Researcher: The target is a phosphohistidine phosphatase from Gammaproteobacteria: MKMLTLVRHAKSSWKDPELSDFDRPLNKRGKRDLPLMAARLVDMNIQPDLILSSGARRAMATAELIAMEQDYSTDKIIEIPELYHARSETLINLLQSQSDHYRSILVVGHSPTLEMASFYLTQELIPKFPTSGVIQLALSITSWEEVAESCGTLERLDYPKLHP

The starting nanobody, numbered sequentially, is: QVQLQESGGGLVQPGGSLRLSCAASGDISSIRNMGWYRQSPGKQRELVATIFLEDMMAHVYSVKGRFTISRENAKNAWYLQMNSLKPEDTGVYYCHALLRGGRESWGQGTQVTVSS

Structure prediction before any mutation:
């Protein structure tokens, strides 16, 4: 059994028109919501062995705060530039090449890549997946090489507005 | 079986550069990814950079913008270009291959020392 957690980056700012989309920082809402969702990841006992993130500034900022709350060294977060604007197939190929000593992988990325990968893995539709949203999957595999269509089940879908 | 041989380590001043090379031989087609790890004094071996299938490159955040992994398929060789070196980059650098079936192959390591 392998565990996969997919996190959509926190809300970013459009305030600085000179920044590229890649370089946009978190906005006030993202900075407020992210600590709450990071605490919920701790309560879910996620405990990732590996944190992968797209290289976009908002994704790395999200990964860093999650890592801090998990007592995971931020220096060990793996930046994957190709997850920015990736097709879901790119994420699937990335997972298939991971070492089997990782049991629990957390990926910080973007919509719609994460939703499409989740559907490929589970054949379950996600009704809503906003920023700071979390998809937790249980994969019925013993090796990451076995990642394939319908190899997992949706264990949890969580996001800030579920907790008014 | 895959055998890995590193080269290119040495002593360099802070701000300097080194290029590490890793030559692979044997069953090259079994390789799922290649990477570079380092072991600093008193610490565990840690990933620095990797190339996955389809040439998807990844680096740990601490070396972003300073280190670049690359490969040369014609020579079955992988490289780690290290720029803007800092004393904290000191350690033994190992070439690593993840093989089909979950097996791993390691080189013997090459020492990198960053000291004024």
């Amino acid at each position: 059994m392998k565990m996969l957690t997919l996190v959509r980056h926190a809300k970013s700012s459009w305030k600085d028109p000179e920044l590229s989309d890649f370089d946009r920082p978190l906005n006030k809402r993202g900075k407020r919501d992210l600590p709450l969702m990071a605490a919920r990841l701790v309560d879910m006992n996620i405990q990732p062995d590996l944190i992968l993130s797209s290289g976009a500034r908002r994704a790395m900022a999200t990964a860093e705060l999650i890592a801090m709350e998990q007592d995971y060294s931020t220096d060990k977060i793996i930046e994957i530039p190709e997850l920015y604007h990736a097709r879901s197939e790119t994420l699937i190929n990335l997972l298939q090449s991971q070492s089997d000593h990782y049991r629990s992988i957390l990926v910080v990325g973007h919509s719609p890549t994460l939703e499409m990968a989740s559907f490929y893995l589970t054949q379950e539709l996600i009704p809503k997946f906003p920023t700071s949203g979390v998809i937790q999957l249980a994969l019925s595999i013993t090796s990451w090489e076995e990642v394939a269509e319908s190899c997992g089940t949706l264990e949890r879908l969580d996001y800030p507005k579920l907790h008014p | 079986q895959v055998q890995l041989q590193e080269s290119g380590g040495g002593l360099v001043q802070p701000g300097g550069s080194l290029r590490l090379s890793c030559a692979a031989s044997g069953d090259i087609s079994s390789i799922r990814n290649m990477g570079w790890y380092r072991q600093s004094p008193g610490k565990q071996r840690e990933l620095v950079a990797t190339i996955f299938l389809e040439d998807m490159m990844a680096h740990v955040y601490s070396v972003k913008g300073r280190f670049t992994i690359s490969r040369e398929n014609a020579k079955n060789a992988w490289y780690l270009q290290m720029n803007s070196l800092k004393p904290e980059d000191t350690g033994v650098y190992y070439c690593h291959a993840l093989l089909r079936g979950g097996r791993e192959s390691w080189g013997q390591g090459t020492q990198v020392t960053v000291s004024s």

How does it sit?

Modeller: Every structure and binding outcome here is computed, not measured. The binder's His59 and Tyr61 form backbone hydrogen bonds along a target strand, at Glu79 and Ile77. Framework Leu47 and Val60 cover the target's Ile78, and Lys64 pairs with its Glu79. In CDR2, Phe52 and Met56 lie against the target helix carrying Leu94, while CDR1 and CDR3 reach the end of that helix and the target's Glu145.

Researcher: With that as the template, does mutating Arg32 to Lys, Asn33 to Ser and Ala58 to Lys enhance binding?

Modeller: No, predicted binding falls. Arg32 normally bonds to the target's Gln96 and Gln98 backbone and forms a salt bridge with Glu145, while Asn33 bonds to its Ser97 backbone. Ala58 only grazes the strand. The mutant has no reliable pose, so the cause is unclear.

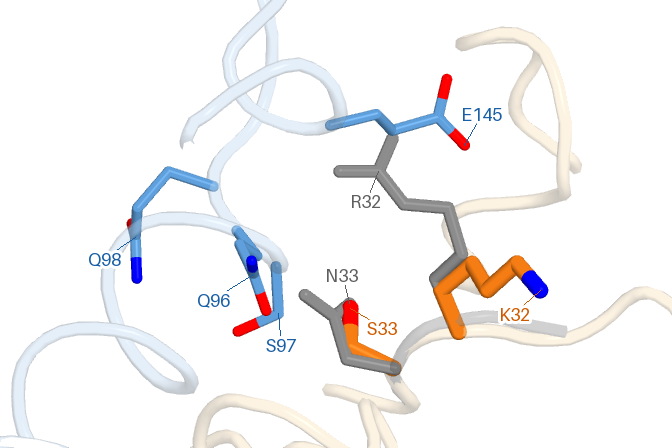
Arg32 to Lys and Asn33 to Ser overlaid on the template's pose near target Gln96, Ser97, Gln98 and Glu145, with old side chains gray, new ones orange and target residues blue. Each close-up shows one of several predicted models, with close polar atoms joined by dashes; the discussion ignores those that don't recur across predictions.

Researcher: Do Asn33 to His, Met56 to Trp and Met57 to Tyr make it bind better?

Modeller: No, it is predicted to bind worse, with no convincing placement. Met56 nestles among the target's Ile80, Glu82, Thr90 and Leu94, where a rigid tryptophan may not fit. Asn33 is replaced too, as is the peripheral Met57, so that is only an inference.

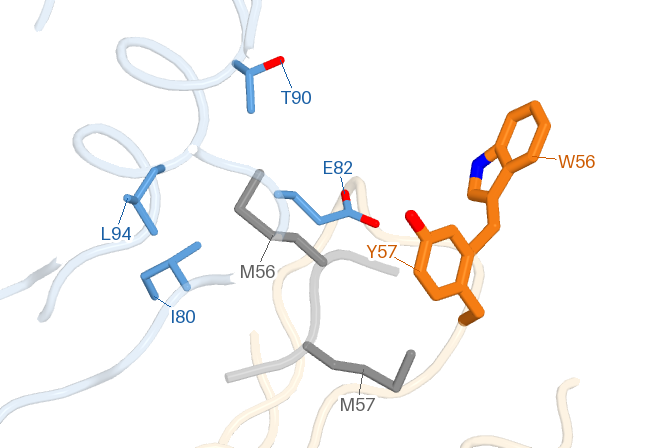
Met56 to Trp and Met57 to Tyr overlaid on the template's pose near target Ile80, Glu82, Thr90 and Leu94.

Researcher: Would Phe52 to Ile, Glu54 to Gln and Leu98 to Ile gain or lose affinity?

Modeller: Predicted affinity drops, and the pose is uncertain. In the template, Phe52 covers the target's Leu94, Ser97 and Gln98, Glu54 bonds to its Asn93, and CDR3's Leu98 rests on its Ser99. A branched isoleucine may be a poor substitute for the flat ring.

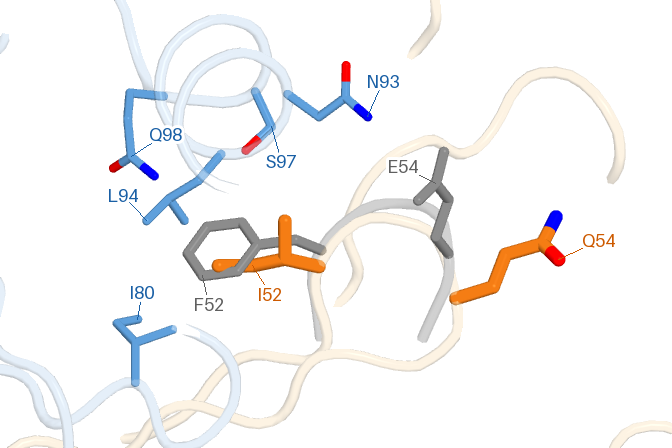
Phe52 to Ile and Glu54 to Gln near target Asn93, Leu94, Ser97 and Gln98.

Researcher: For tighter binding, is Phe52 to Tyr with Met56 to Val worth synthesizing?

Modeller: Likely so: predicted binding improves greatly, and this becomes the template. Tyr52 keeps the ring's contacts, while the shorter Val56 touches only the target's Glu82. Arg32 loses its bond to Gln98, but binder Leu53, Val60 and Tyr61 gain packing against target Ser97, Lys76 and Ile77, respectively. The binder may be settling more snugly.

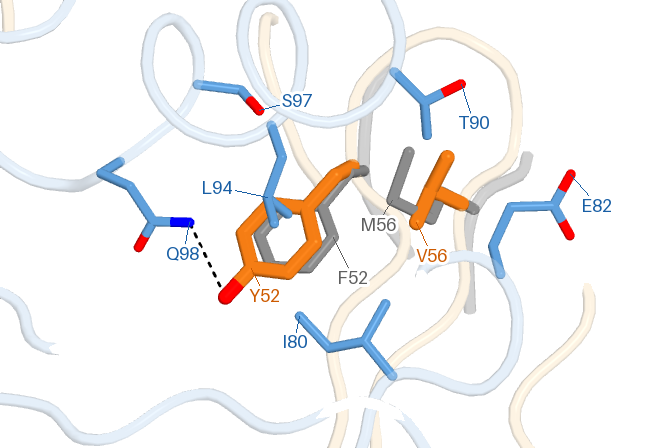
Phe52 to Tyr and Met56 to Val near target Glu82, Thr90, Leu94, Ser97 and Gln98.

Researcher: Does Arg32 to Leu with Tyr52 to Phe enhance binding?

Modeller: No, modelled binding falls sharply. Leu32 still touches the target's Glu145 but cannot form the salt bridge or the bond to Gln96. Phe52 loses contact with target Ser97, and the new packing against Lys76 and Ile77 disappears.

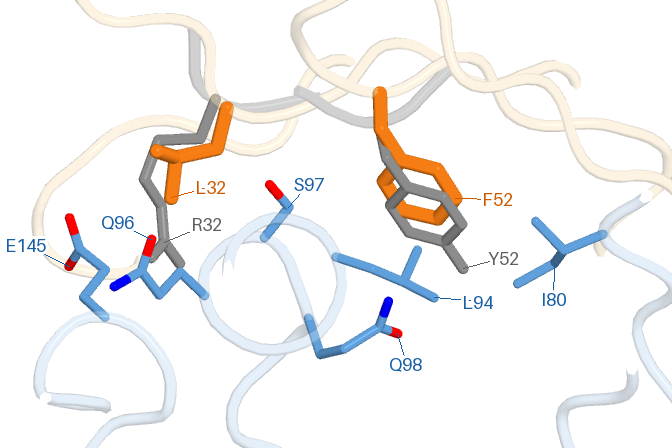
Tyr52 to Phe and Arg32 to Leu near target Leu94, Gln96, Ser97, Gln98 and Glu145.

Researcher: Does Arg32 to Leu alone make it bind better?

Modeller: Yes, predicted binding goes up, giving a new template. Leu32 lies against the target's Ser97 and Glu145, and CDR3's Arg100 takes over the salt bridge. This differs from the previous mutant only at position 52, so tyrosine is strongly favored over phenylalanine there, perhaps because its hydroxyl suits the polar surroundings.

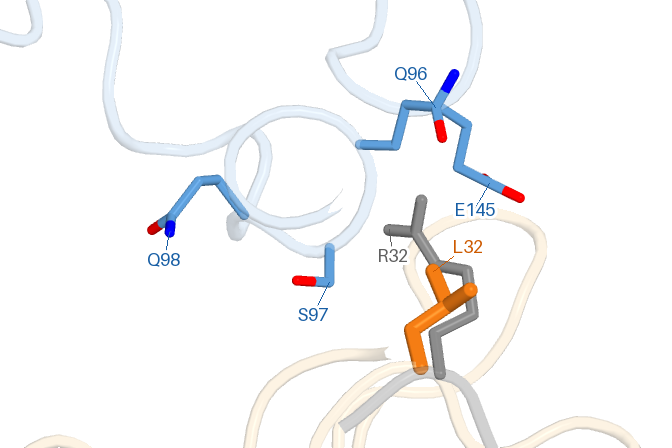
Arg32 to Leu near target Gln96, Ser97, Gln98 and Glu145.

Researcher: Would Leu32 to Lys, Tyr52 to Ser and Arg100 to Lys gain or lose affinity?

Modeller: They are predicted to lose a great deal. None of the new residues holds a stable contact, and binder Leu53 and Ser62 leave the target's Ser97 and Asp75. Serine cannot cover the helix as a ring does, which plausibly contributes.

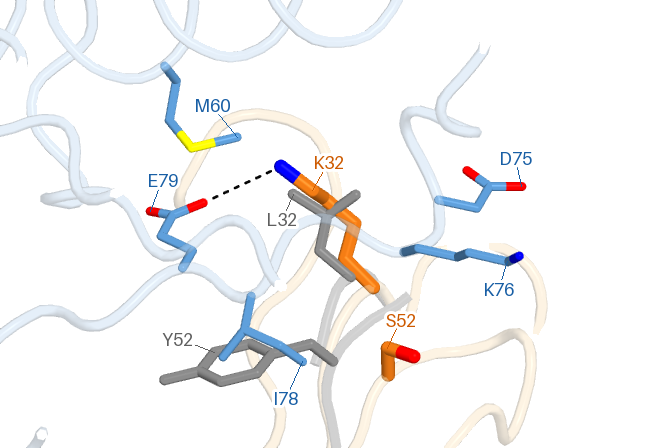
Tyr52 to Ser and Leu32 to Lys, with the template overlaid on the mutant's pose and target Met60, Asp75, Lys76, Ile78 and Glu79 drawn.

Researcher: Is Leu53 to Tyr, Val56 to Leu and Arg100 to Asn worth making?

Modeller: No, it is expected to bind much worse. Tyr53 shifts from the target's Ser97 to Asn93, Leu56 adds Thr90, and CDR3 gains contacts from Ser97 to Ser99. But neutral Asn100 loses the salt bridge and Leu32 leaves Ser97. The added contacts apparently do not compensate.

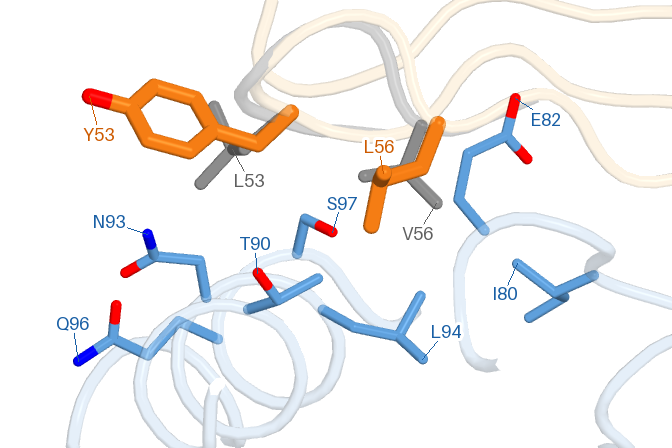
Val56 to Leu and Leu53 to Tyr near target Glu82, Thr90, Asn93 and Ser97.

Researcher: Do Val56 to His, Met57 to Ser and His59 to Leu enhance binding?

Modeller: No, predicted binding is far weaker, with no dependable pose. A ring at 56 may crowd the target's Glu82. His59 pairs with the target's Glu79 through backbone atoms, which leucine also has, so that contact offers no simple explanation.

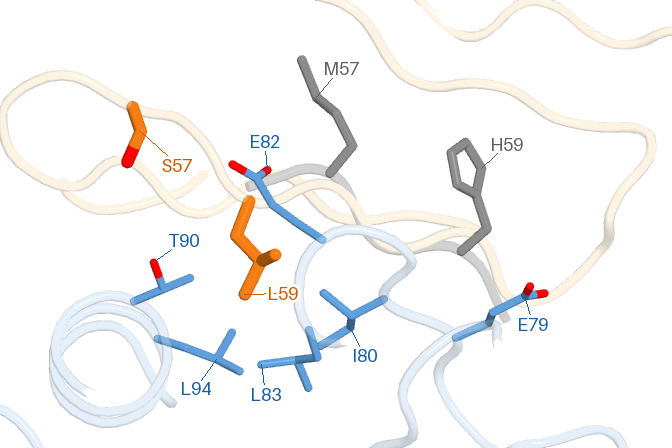
His59 to Leu and Met57 to Ser overlaid on the template's pose near target Glu79, Ile80 and Glu82.

Researcher: Do Val56 to Phe and Leu98 to His make it bind better?

Modeller: No, it is predicted to bind far worse, and its placement is unresolved. Rings replace the aliphatic side chains touching the target's Glu82 and Ser99. This fits limited room at 56, although His98 could equally be responsible.

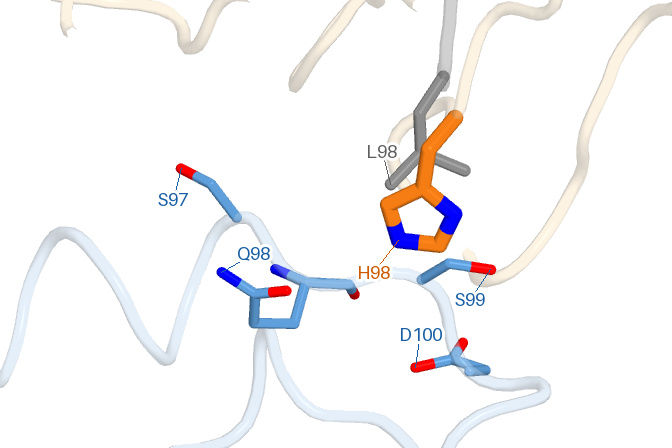
Leu98 to His near target Ser97, Gln98, Ser99 and Asp100.

Researcher: Would Asp55 to Gly gain or lose affinity?

Modeller: Likely neither; predicted affinity holds, and the template keeps Asp55. Both residues only brush the target's Glu82, so this CDR2 side chain seems to contribute little.

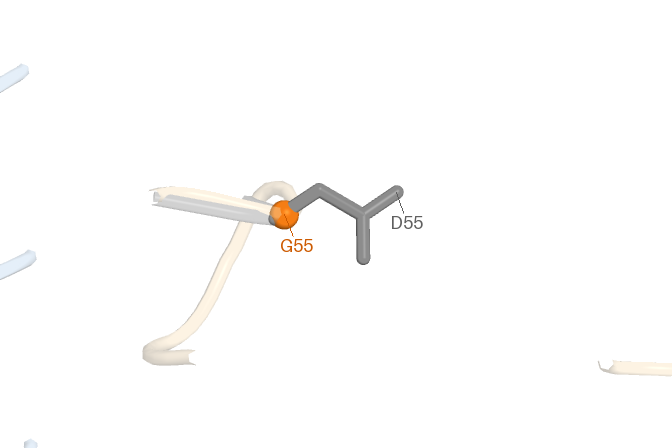
Asp55 to Gly, with no target residue close enough to draw.

Researcher: Is Val56 to Leu, Leu98 to Phe and Gly101 to Asn worth synthesizing?

Modeller: No, predicted binding is much worse, without a trustworthy pose. Gly101 bonds to the target's Glu145 through its backbone, and a side chain might restrict that loop's shape. Phe98 also adds bulk beside target Ser99. Their effects cannot be separated from Leu56's.

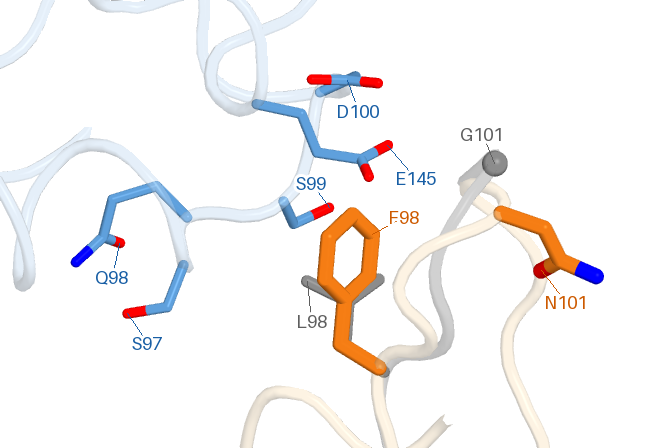
Leu98 to Phe and Gly101 to Asn overlaid on the template's pose near target Ser99, Asp100 and Glu145.

Researcher: Do Leu53 to Ala, Leu98 to Lys and Arg100 to Pro enhance binding?

Modeller: No, computed binding drops steeply despite new polar contacts. Lys98 bonds to the target's Gln96 and Gln98 backbone and pairs with its Asp100, while Ala53's backbone bonds to Ser97. However, Pro100 gives up the salt bridge and may distort CDR3, and Leu32 comes off target Ser97.

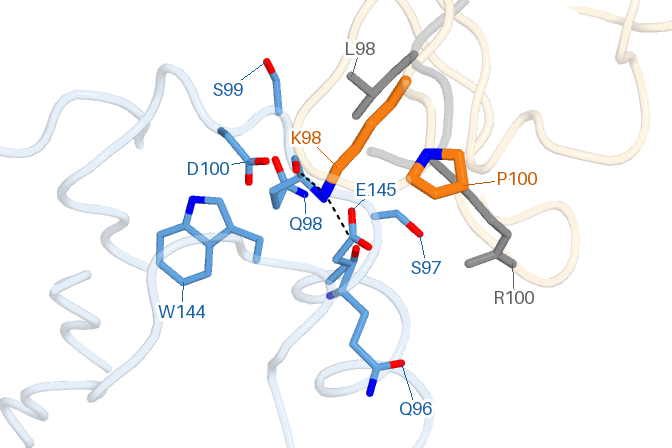
Leu98 to Lys and Arg100 to Pro near target Gln96, Gln98, Asp100 and Glu145.

Researcher: Does Asn33 to Lys make it bind better?

Modeller: No, this single mutation makes predicted binding far worse and leaves the pose in doubt. Asparagine's short amide bonds to the target's Ser97 backbone, and a long, charged lysine probably cannot fit the same space.

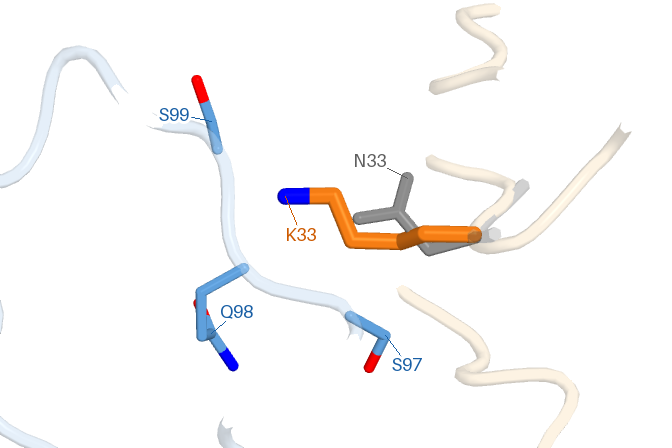
Asn33 to Lys overlaid on the template's pose near target Ser97, Gln98 and Ser99.

Researcher: Would Leu53 to Arg, Leu98 to Ile and Arg100 to Leu gain or lose affinity?

Modeller: A large loss is predicted. Arg53 bonds to the target's Gln96 and Ser97, and Ile98 keeps the contact with its Ser99. Yet Leu100 hardly reaches Glu145, and Leu32 again parts from Ser97. Those losses may outweigh the new bonds.

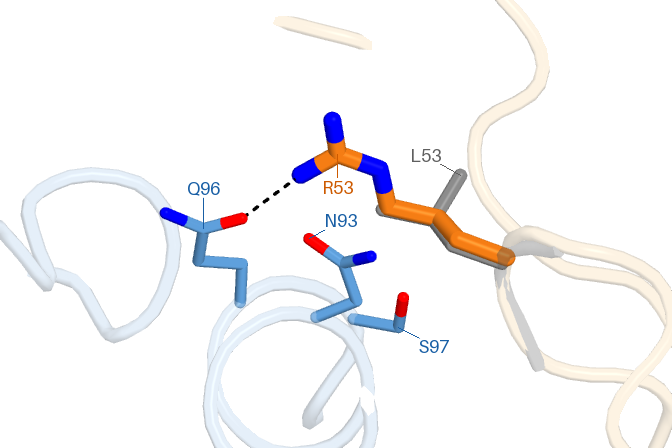
Leu53 to Arg near target Asn93, Gln96 and Ser97.

Researcher: Is Glu54 to Thr, Leu99 to Ser and Gly102 to Gln worth making?

Modeller: Likely yes; predicted binding improves, and this becomes the template. Where Gly102 made little contact, Gln102 bonds to the target's Gln98 and Asp100 backbone and to Glu145. Tyr52 also bonds to target Gln98. Thr54 largely withdraws from Asn93, binder Ser99 only grazes Glu145, and both Leu53's packing and Arg100's salt bridge go. Gln102 looks the likeliest contributor, though it is not isolated.

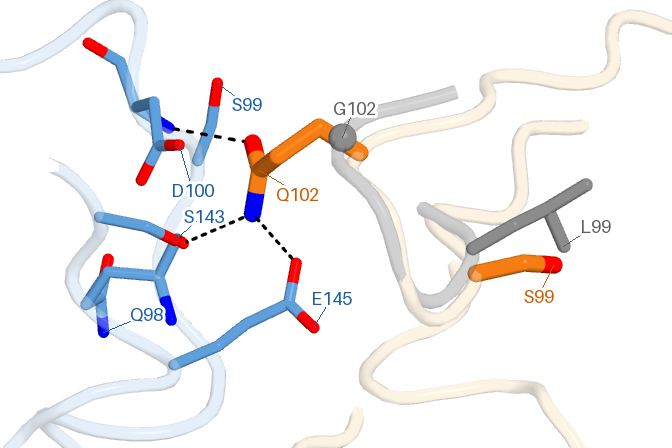
Gly102 to Gln and Leu99 to Ser near target Gln98, Ser99, Asp100 and Glu145.

Researcher: Do Asn33 to Ser, Val56 to Ile and Gln102 to Asn enhance binding?

Modeller: No, predicted binding declines. Ile56 adds contacts with the target's Thr90 and Leu94, but Ser33 loses the Ser97 bond and Leu32 slips off that residue too. Asn102 holds target Asp100 while losing Gln98, Ser99 and Glu145. Both shortened polar side chains seem to lack the reach.

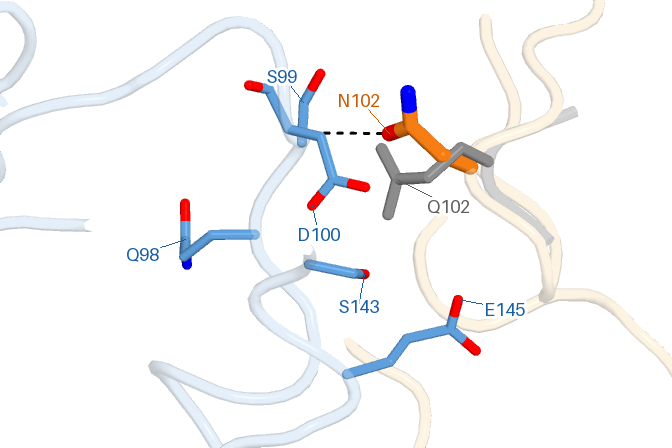
Gln102 to Asn near target Gln98, Ser99, Asp100 and Glu145.

Researcher: Which design is best overall?

Modeller: The one carrying Arg32 to Leu, Phe52 to Tyr, Glu54 to Thr, Met56 to Val, Leu99 to Ser and Gly102 to Gln. It is predicted to bind far better than the start, with a confidently modelled interface: QVQLQESGGGLVQPGGSLRLSCAASGDISSILNMGWYRQSPGKQRELVATIYLTDVMAHVYSVKGRFTISRENAKNAWYLQMNSLKPEDTGVYYCHALSRGQRESWGQGTQVTVSS

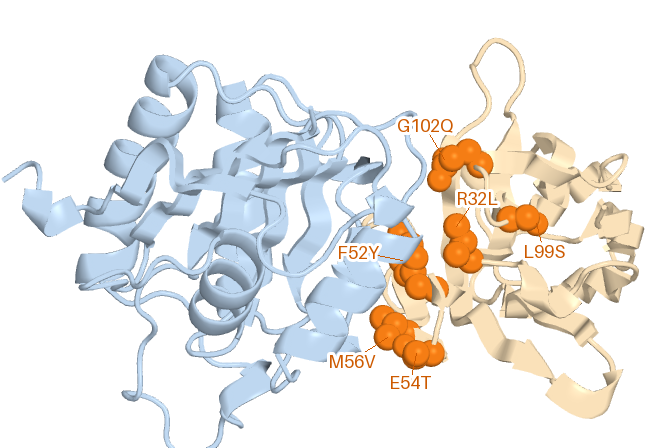
The final complex, with the target pale blue, the binder pale orange and side chains that differ from the start as orange spheres.

Researcher: What does this target want from a binder?

Modeller: Along the target strand, the predicted interface retains backbone pairing from His59 and Tyr61, hydrophobic cover from Leu47, Ala58 and Val60, and Lys64's salt bridge. Around the target's Ser97, the predictions favor tyrosine at binder position 52, leucine at 32 and asparagine's short amide at 33, each supported by a single-residue comparison. Evidence from combined mutations also favors a compact valine at 56, leucine at 98, glycine at 101, and a glutamine at 102 long enough to bridge the target's loop and Glu145.

The predictions argue against removing the hydroxyl or ring at 52, or replacing Asn33. More tentatively, they disfavor rings at 56 and replacing Arg100, although its salt bridge is absent from the best design. Extra contacts alone do not ensure better predicted binding: mutants that add them while pulling Leu32 off the target's Ser97 consistently fare worse.